# Side-chain changes in a minibinder against an HTH HARE-type domain protein

The starting design was a 64-residue minibinder with two helices, the second of which lay along its target, an HTH HARE-type domain-containing protein from Methylobacteriaceae. No experimental measurements were used, and all structures and binding effects are computational predictions.

Target sequence: MAVPQIINTLTTKRNEIEAHIAELRRQLALAERDLSSVTAVLALYELSPTSQTRFPAYAHLNRLFAYGEMFGLCKAAIEAAGKPLTTREIALAVIHAKGWDEADRMLRKAVAYRLIQSLTRAATQGRIADAGRRKNVRVWALPPSNGVTSRTSSS

Starting design: NFSEEDKEEIAQMLSDYLDKAKANVARMRRRADREGDFDGLEAAILQLEIAELIYENVLEIINR

The two are predicted to dock like this:
Amino acid sequence: MAVPQIINTLTTKRNEIEAHIAELRRQLALAERDLSSVTAVLALYELSPTSQTRFPAYAHLNRLFAYGEMFGLCKAAIEAAGKPLTTREIALAVIHAKGWDEADRMLRKAVAYRLIQSLTRAATQGRIADAGRRKNVRVWALPPSNGVTSRTSSS
Amino acid sequence: NFSEEDKEEIAQMLSDYLDKAKANVARMRRRADREGDFDGLEAAILQLEIAELIYENVLEIINR
Repeated sequence: MAVPQIINTLTTKRNEIEAHIAELRRQLALAERDLSSVTAVLALYELSPTSQTRFPAYAHLNRLFAYGEMFGLCKAAIEAAGKPLTTREIALAVIHAKGWDEADRMLRKAVAYRLIQSLTRAATQGRIADAGRRKNVRVWALPPSNGVTSRTSSS
Repeated sequence: NFSEEDKEEIAQMLSDYLDKAKANVARMRRRADREGDFDGLEAAILQLEIAELIYENVLEIINR
């Protein structure tokens, strides 16, 4: 028994539309990368010599995370790994969690760069732990359990 | 359409920025060796790597 021809034709059209959407998403990602690179060059022309050490690229990445989302994804990455992770390893896990292109070298480095400040600040605040170094790069771990609540004999 | 003069100016500006980023990595490496602070070094290395990728990408764009 053959599947009705209308269903076959509609299935083919759905597949064609899905492939077209995938291609448009790829083109958008490439355009966003190009825009970030050109914007970085324009920022170099606008910065004073004393301000040129600020990094201008990928400024829009901040807008792609909800408040607290970036740090929450970092903690989830460390928890899922079950071991301390470097900043670059956490960045790759954040990219994976967002459904972004894990092969994008510039994106991986841009996310890692932004994570250093966030993780360093969080470690100062006790929200994440500095777990030492691996080959002279810092590794991050979840903080120890808060012993104050546990030691108060609450049951 | 970029003139050859404009392409050369953009390439030189990017090369100067790369030189500054390389100098910063060298400075932060000496500081890390002296003081044991490797967080600043890791950030400087990432900045250099991103700048290198921007250089490659911008040169490609202006030659399209």

On the binder's second helix, Leu46, Ile50 and Leu53 rested against the target's Lys109 and nearby residues, while Ile54, Val58 and Ile61 continued the nonpolar stripe. Binder Asp39 formed a salt bridge with target Arg138, and Glu49 with target Arg88 and Lys109. From the first helix, Met13 and Tyr17 reached the target's Leu44.

Each mutant was made from, and compared with, the best design so far, termed the reference. Changed residues always belong to the binder.

## 1. Positions 50 and 53

With glutamate in place of Ile50 and glutamine in place of Leu53, predicted affinity fell sharply, and the mutant could not be placed reliably on the target. Both original residues had lain against target Lys109, with Leu53 also meeting Arg105 and Met106. Lysine and arginine have long hydrocarbon stems, which probably favored nonpolar partners here despite their charged tips.

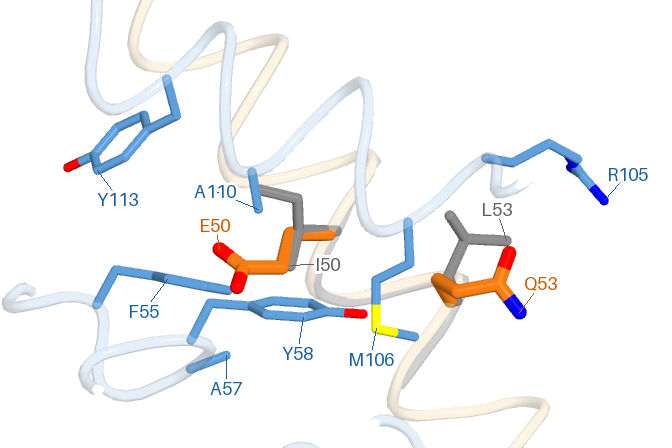
Glutamate 50 and glutamine 53 overlaid on the reference pose near target Arg105, Met106 and Tyr113, with old side chains gray, new ones orange and target residues blue. In every panel, a dashed line is a polar contact in that particular model; some don't hold up in repeat predictions, and the text doesn't count them.

## 2. Positions 46 and 47

Owing to phenylalanine in place of Leu46 and serine in place of Gln47, the modelled complex weakened greatly and had no dependable arrangement. Leu46 had nestled among target Arg88, Lys109, Ala112, Tyr113 and Ile116, and Gln47 had hydrogen-bonded to Tyr113. A rigid ring may have fitted that pocket poorly, or serine may have been too short to reach the tyrosine.

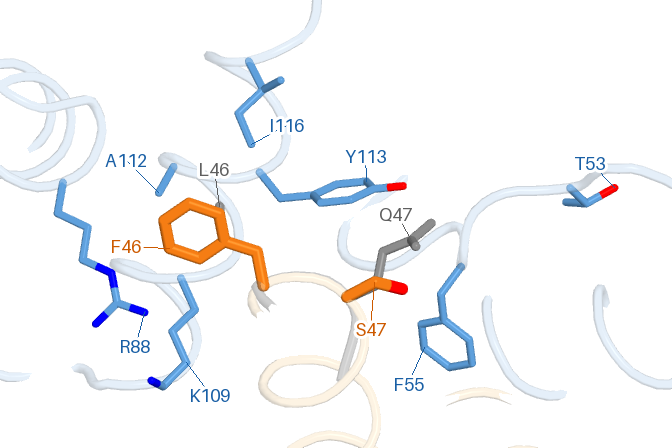
Phenylalanine 46 and serine 47 near target Arg88, Lys109, Tyr113 and Ile116.

## 3. Positions 17, 38, 46 and 50

With leucine in place of Tyr17, tyrosine in place of Phe38, phenylalanine in place of Leu46 and histidine in place of Ile50, predicted affinity stood far below that of the reference. No trustworthy pose emerged. Tyr17 had touched target Leu44, and Phe38 target Arg133 and Asn136, but suspicion fell mainly on positions 46 and 50, both altered in earlier unfavorable mutants.

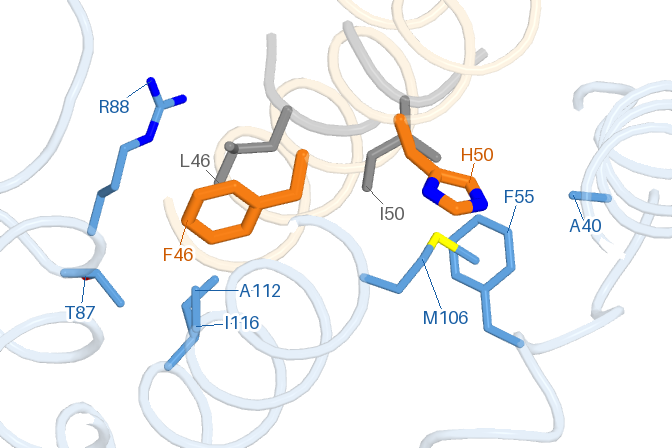
Phenylalanine 46 and histidine 50 near target Phe55, Arg88, Met106 and Ile116.

## 4. Positions 20, 39, 47 and 53

After glycine was put in place of Lys20, glutamate in place of both Asp39 and Gln47, and tyrosine in place of Leu53, computed affinity was greatly reduced. The binder's position became uncertain. The original residues had bonded to target Gln52, Arg138 and Tyr113 and covered Met106, respectively. Glycine tends to loosen helices, and tyrosine may have been too bulky, but no single cause could be isolated.

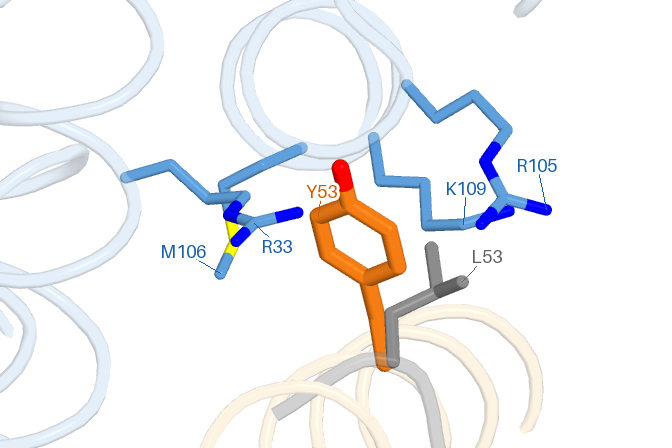
Tyrosine 53 near target Arg33, Arg105, Met106 and Lys109.

## 5. Positions 36, 38, 47 and 54

With aspartate in place of Gly36, methionine in place of Phe38, threonine in place of Gln47 and lysine in place of Ile54, predicted affinity fell, and the pose was unreliable. Ile54 had sat against target Ser37, Phe55 and Met106, a largely nonpolar site where a charge could be costly. The other changes, including removal of the glutamine bonded to target Tyr113, may also have contributed.

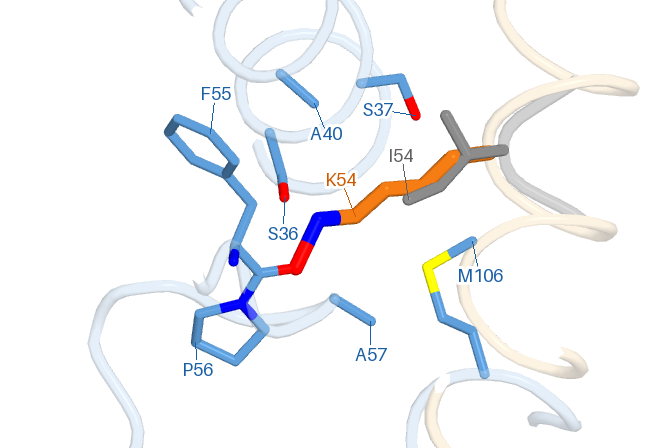
Lysine 54 near target Ser37, Ala40, Phe55 and Met106.

## 6. Positions 39, 50, 51 and 54

Owing to glycine in place of Asp39, valine in place of Ala51 and threonine in place of both Ile50 and Ile54, the predicted complex weakened severely and lacked a well-defined pose. Glycine could not form the salt bridge to target Arg138. Threonine, although branched like isoleucine, is smaller and more polar, and presumably offered less cover to target Phe55, Met106 and Lys109.

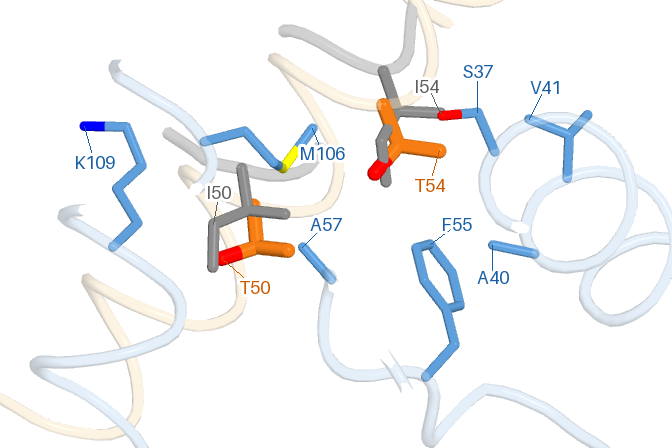
Threonines 50 and 54 near target Ser37, Phe55, Met106 and Lys109.

## 7. Positions 43 and 57

With lysine in place of Ala43 and tyrosine in place of Asn57, predicted affinity stood above that of the reference. Alanine had only grazed target Tyr113 and Ile116, whereas the longer lysine lay against both. Tyrosine exchanged asparagine's hydrogen bonds to target Asp34 and Ser37 for packing against Arg33 and Met106. Binder Glu60 also gained a salt bridge to target Arg33, and Asp39 a hydrogen bond to target Thr120.

The two larger side chains plausibly buried more surface, although their contributions were not separated. This mutant became the reference.

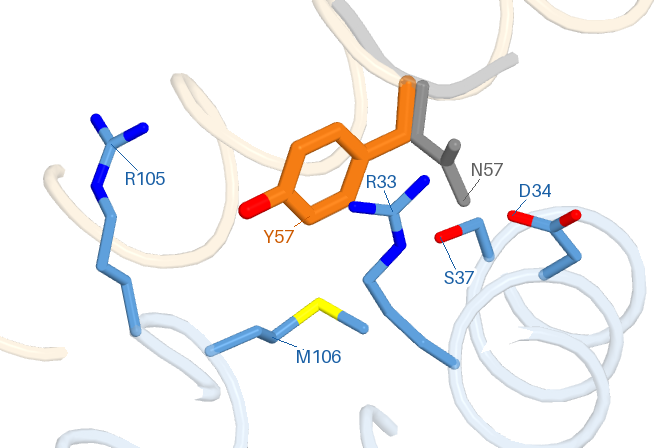
Tyrosine in place of Asn57, near target Arg33, Asp34, Ser37 and Met106.

## 8. Positions 9 and 38

After valine was put in place of Glu9 and glutamate in place of Phe38, computed affinity was essentially unchanged. Position 9 still only brushed target Tyr45. Glutamate kept the contact with target Arg133 and reached Arg138, though without a salt bridge, suggesting that position 38 did not require a ring. Neither change was retained.

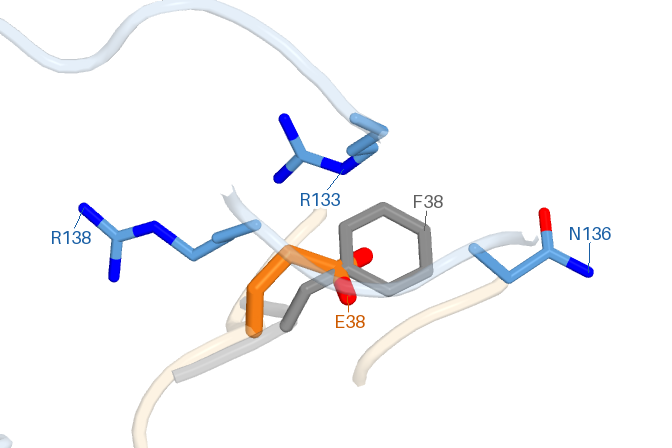
Glutamate in place of Phe38, near target Arg133, Asn136 and Arg138.

## 9. Positions 38, 42, 53 and 64

With methionine in place of Phe38, glutamine in place of Glu42, arginine in place of Leu53 and isoleucine in place of Arg64, predicted affinity fell steeply. No reliable complex was obtained. Arginine at 53 would have faced the like charges of target Arg105 and Lys109. The mutant also removed an acid facing this basic surface, and the side chain that had formed a salt bridge with target Asp34.

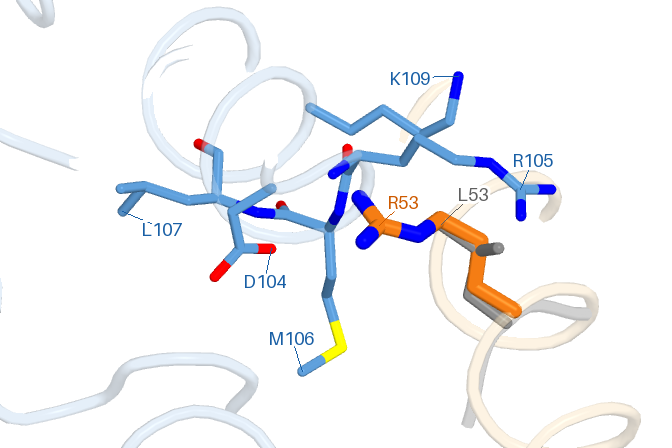
Arginine 53 overlaid on the reference pose near target Arg105, Met106 and Lys109.

## 10. Positions 9, 13, 39 and 45

Owing to glutamine in place of Glu9, lysine in place of Met13, asparagine in place of Asp39 and threonine in place of Ile45, the modelled complex strengthened. Lysine retained methionine's contacts with target Leu44 and Tyr45, but not Val41. Asparagine kept the hydrogen bond to target Thr120 while giving up the Arg138 salt bridge, and positions 9 and 45 remained marginal.

These contacts did not explain the gain, though the salt bridge was evidently dispensable in this combination. All four changes passed into the new reference.

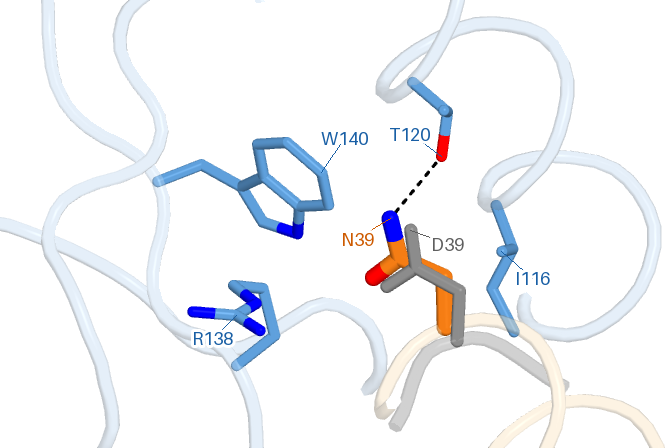
Asparagine in place of Asp39, near target Ile116, Thr120, Arg138 and Trp140.

## 11. Positions 18 and 34

With alanine in place of Leu18 and glutamate in place of Arg34, predicted affinity stood about level with that of the reference. Neither position touched the target consistently before or after. Binder Gln9 gained a hydrogen bond to target Tyr45 without evident benefit, and the reference was kept.

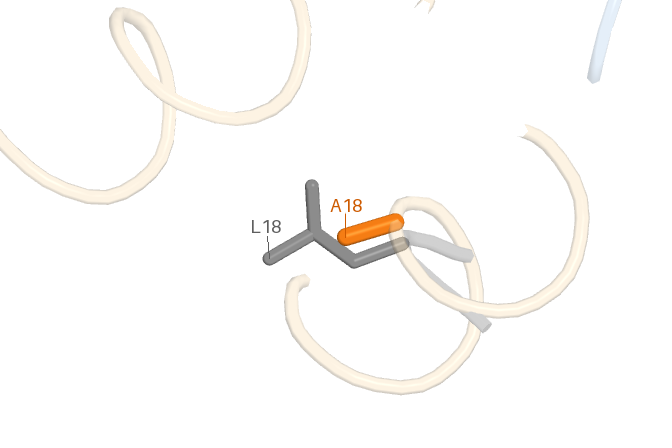
Alanine in place of Leu18, with no target residue close enough to be drawn.

## 12. Positions 12 and 56

After valine was put in place of Gln12 and leucine in place of Glu56, expected affinity remained much the same. Position 12 made no lasting target contact, and leucine lost only the glutamate's glancing approach to target Arg105. The mutant was not carried forward.

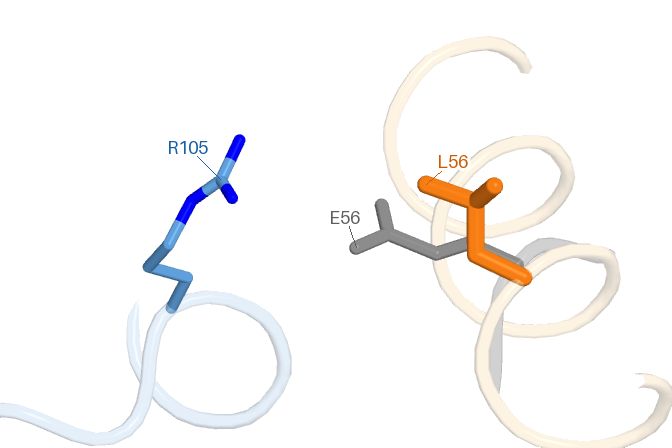
Leucine in place of Glu56, near target Arg105.

## 13. Positions 12 and 18

With valine in place of Gln12 and alanine in place of Leu18, predicted affinity rose. Neither position held a contact with the target, and each change had already appeared in a neutral mutant. Elsewhere, however, binder Tyr17 gained a hydrogen bond to the backbone of target Arg54 and packed against Pro56. Binder Asn39 reached target Trp140, while Leu14 left target Val41.

The effect was presumably indirect, perhaps a small resettling of the first helix. This mutant became the reference.

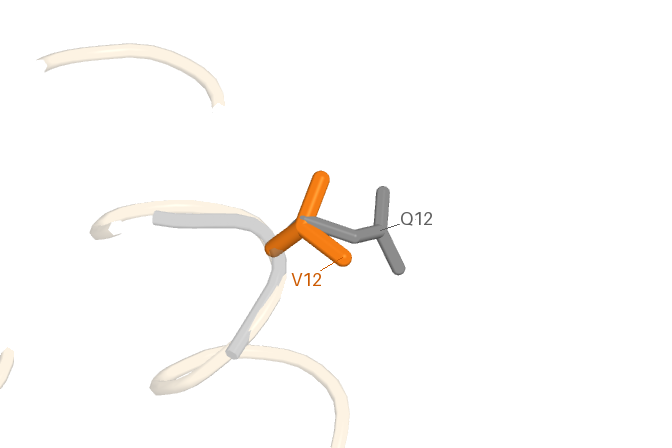
Valine in place of Gln12, with no target residue near enough to show.

## 14. Positions 43 and 57

Owing to alanine in place of Lys43 and asparagine in place of Tyr57, which restored the starting residues, the predicted complex weakened greatly. Alanine kept contact with target Tyr113 but lost Ile116. Asparagine regained its hydrogen bonds to target Asp34 and Ser37 at the expense of packing on Arg33 and Met106, and binder Tyr17 lost its bond to the target backbone. The larger pair again appeared to suit this surface better.

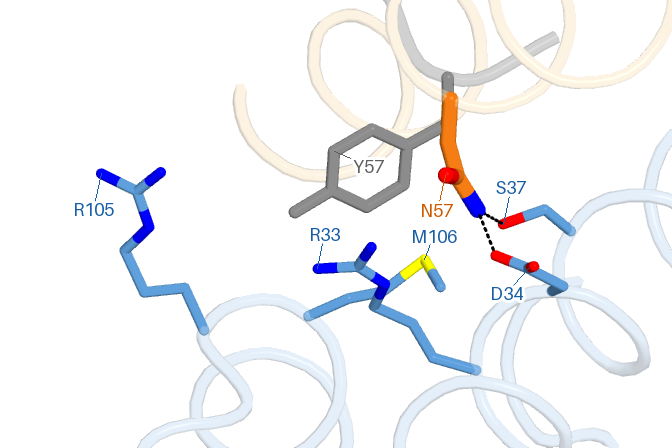
Asparagine in place of Tyr57, near target Arg33, Asp34, Ser37 and Met106.

## 15. Positions 57 and 61

With asparagine in place of Tyr57 and lysine in place of Ile61, predicted affinity stood far below that of the reference. This time asparagine only skimmed target Arg33, Ser37 and Met106. Lysine formed a salt bridge with target Asp34, but binder Arg64 lost its own to that residue. Removal of Tyr57 was common to this mutant and the previous one, which pointed to the ring's importance without isolating it.

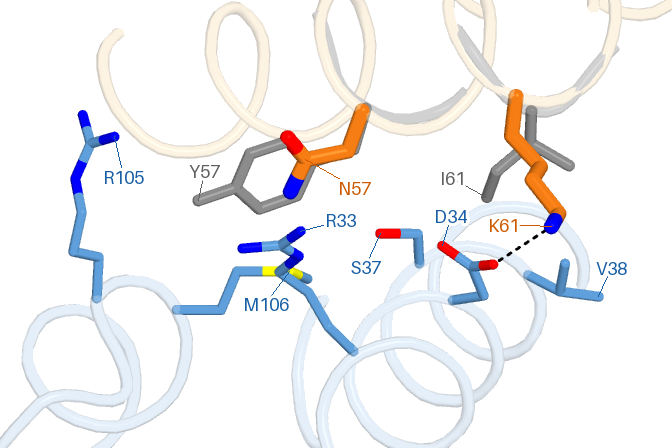
Asparagine 57 and lysine 61 near target Arg33, Asp34, Val38 and Met106.

## 16. Positions 46 and 53

After aspartate was put in place of Leu46 and valine in place of Leu53, computed affinity was much reduced, and no dependable pose remained. Despite the nearby target Arg88 and Lys109, aspartate was probably a poor partner for Ala112 and Tyr113. Valine, though nonpolar, may have been too short to cover target Met106.

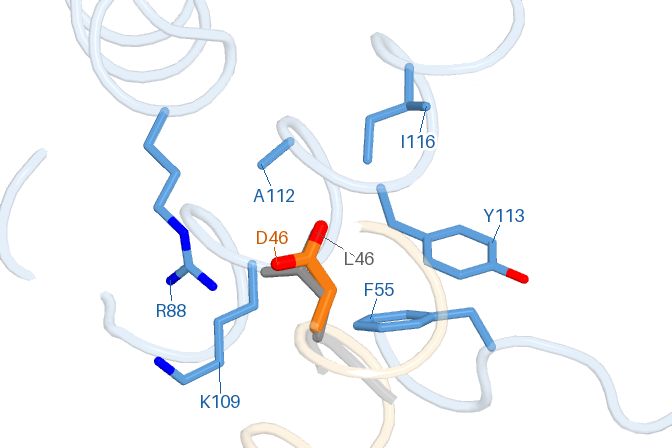
Aspartate 46 overlaid on the reference pose near target Arg88, Lys109, Ala112 and Tyr113.

## 17. Positions 46 and 47

With glutamine in place of Leu46 and serine in place of Gln47, predicted affinity fell heavily, leaving the binder's placement unresolved. Glutamine brought a polar amide to leucine's pocket, and serine shortened a side chain that had rested on target Phe55 and Tyr113. Because serine had also accompanied phenylalanine in mutant 2, it could have contributed to both losses.

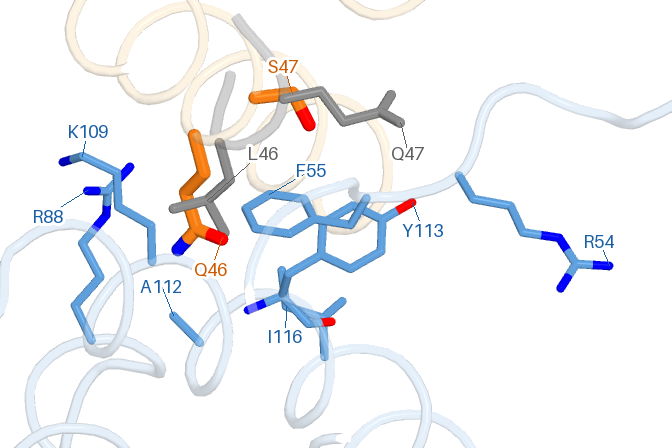
Glutamine 46 and serine 47 overlaid on the reference pose near target Phe55, Lys109 and Tyr113.

## The final design and the target's preferences

The best design was mutant 13, which had a confidently modelled interface and was predicted to bind far better than the starting design. It carried Gln9, Val12, Lys13, Ala18, Asn39, Lys43, Thr45 and Tyr57.

Final design: NFSEEDKEQIAVKLSDYADKAKANVARMRRRADREGDFNGLEKATLQLEIAELIYEYVLEIINR

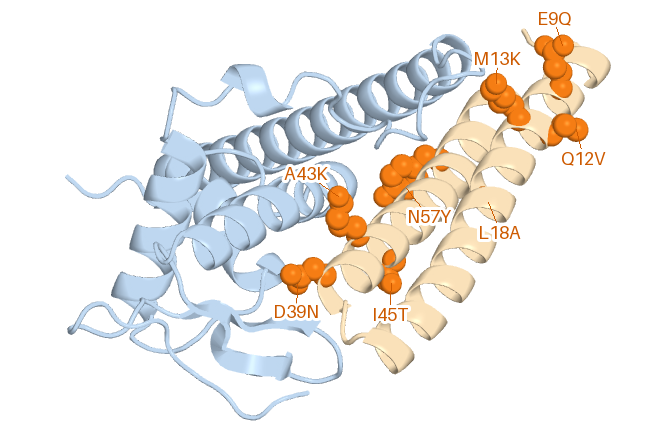
The final complex, with the target pale blue, the binder pale orange and side chains that differ from the start as orange spheres.

The predictions favored an aliphatic stripe on the binder's second helix, with leucine at 46 and 53 and isoleucine at 50 and 54. These covered the target's Phe55, Pro56, Met106, Tyr113 and the stem of Lys109. Every mutant that altered the stripe fared worse, whether with charged, polar, aromatic or shorter residues, although each carried more than one change. The same held for replacements of binder Gln47.

At the flanks, the predictions favored a long lysine at 43, against target Tyr113 and Ile116, together with tyrosine at 57, against target Arg33 and Met106. Binder Tyr17 anchored the first helix to the target loop at Arg54 and Pro56, and neutral Asn39 sufficed beside target Thr120. Acids at 42, 49 and 60 paired with the target's basic residues, although their individual worth was not tested. Positions 9, 12, 18 and 38 were more permissive.

Overall, the modelled target preferred close nonpolar packing with charges around its edges. The changes to avoid were polar or differently shaped residues in the central stripe, and trading the packing of Tyr57 for hydrogen bonds.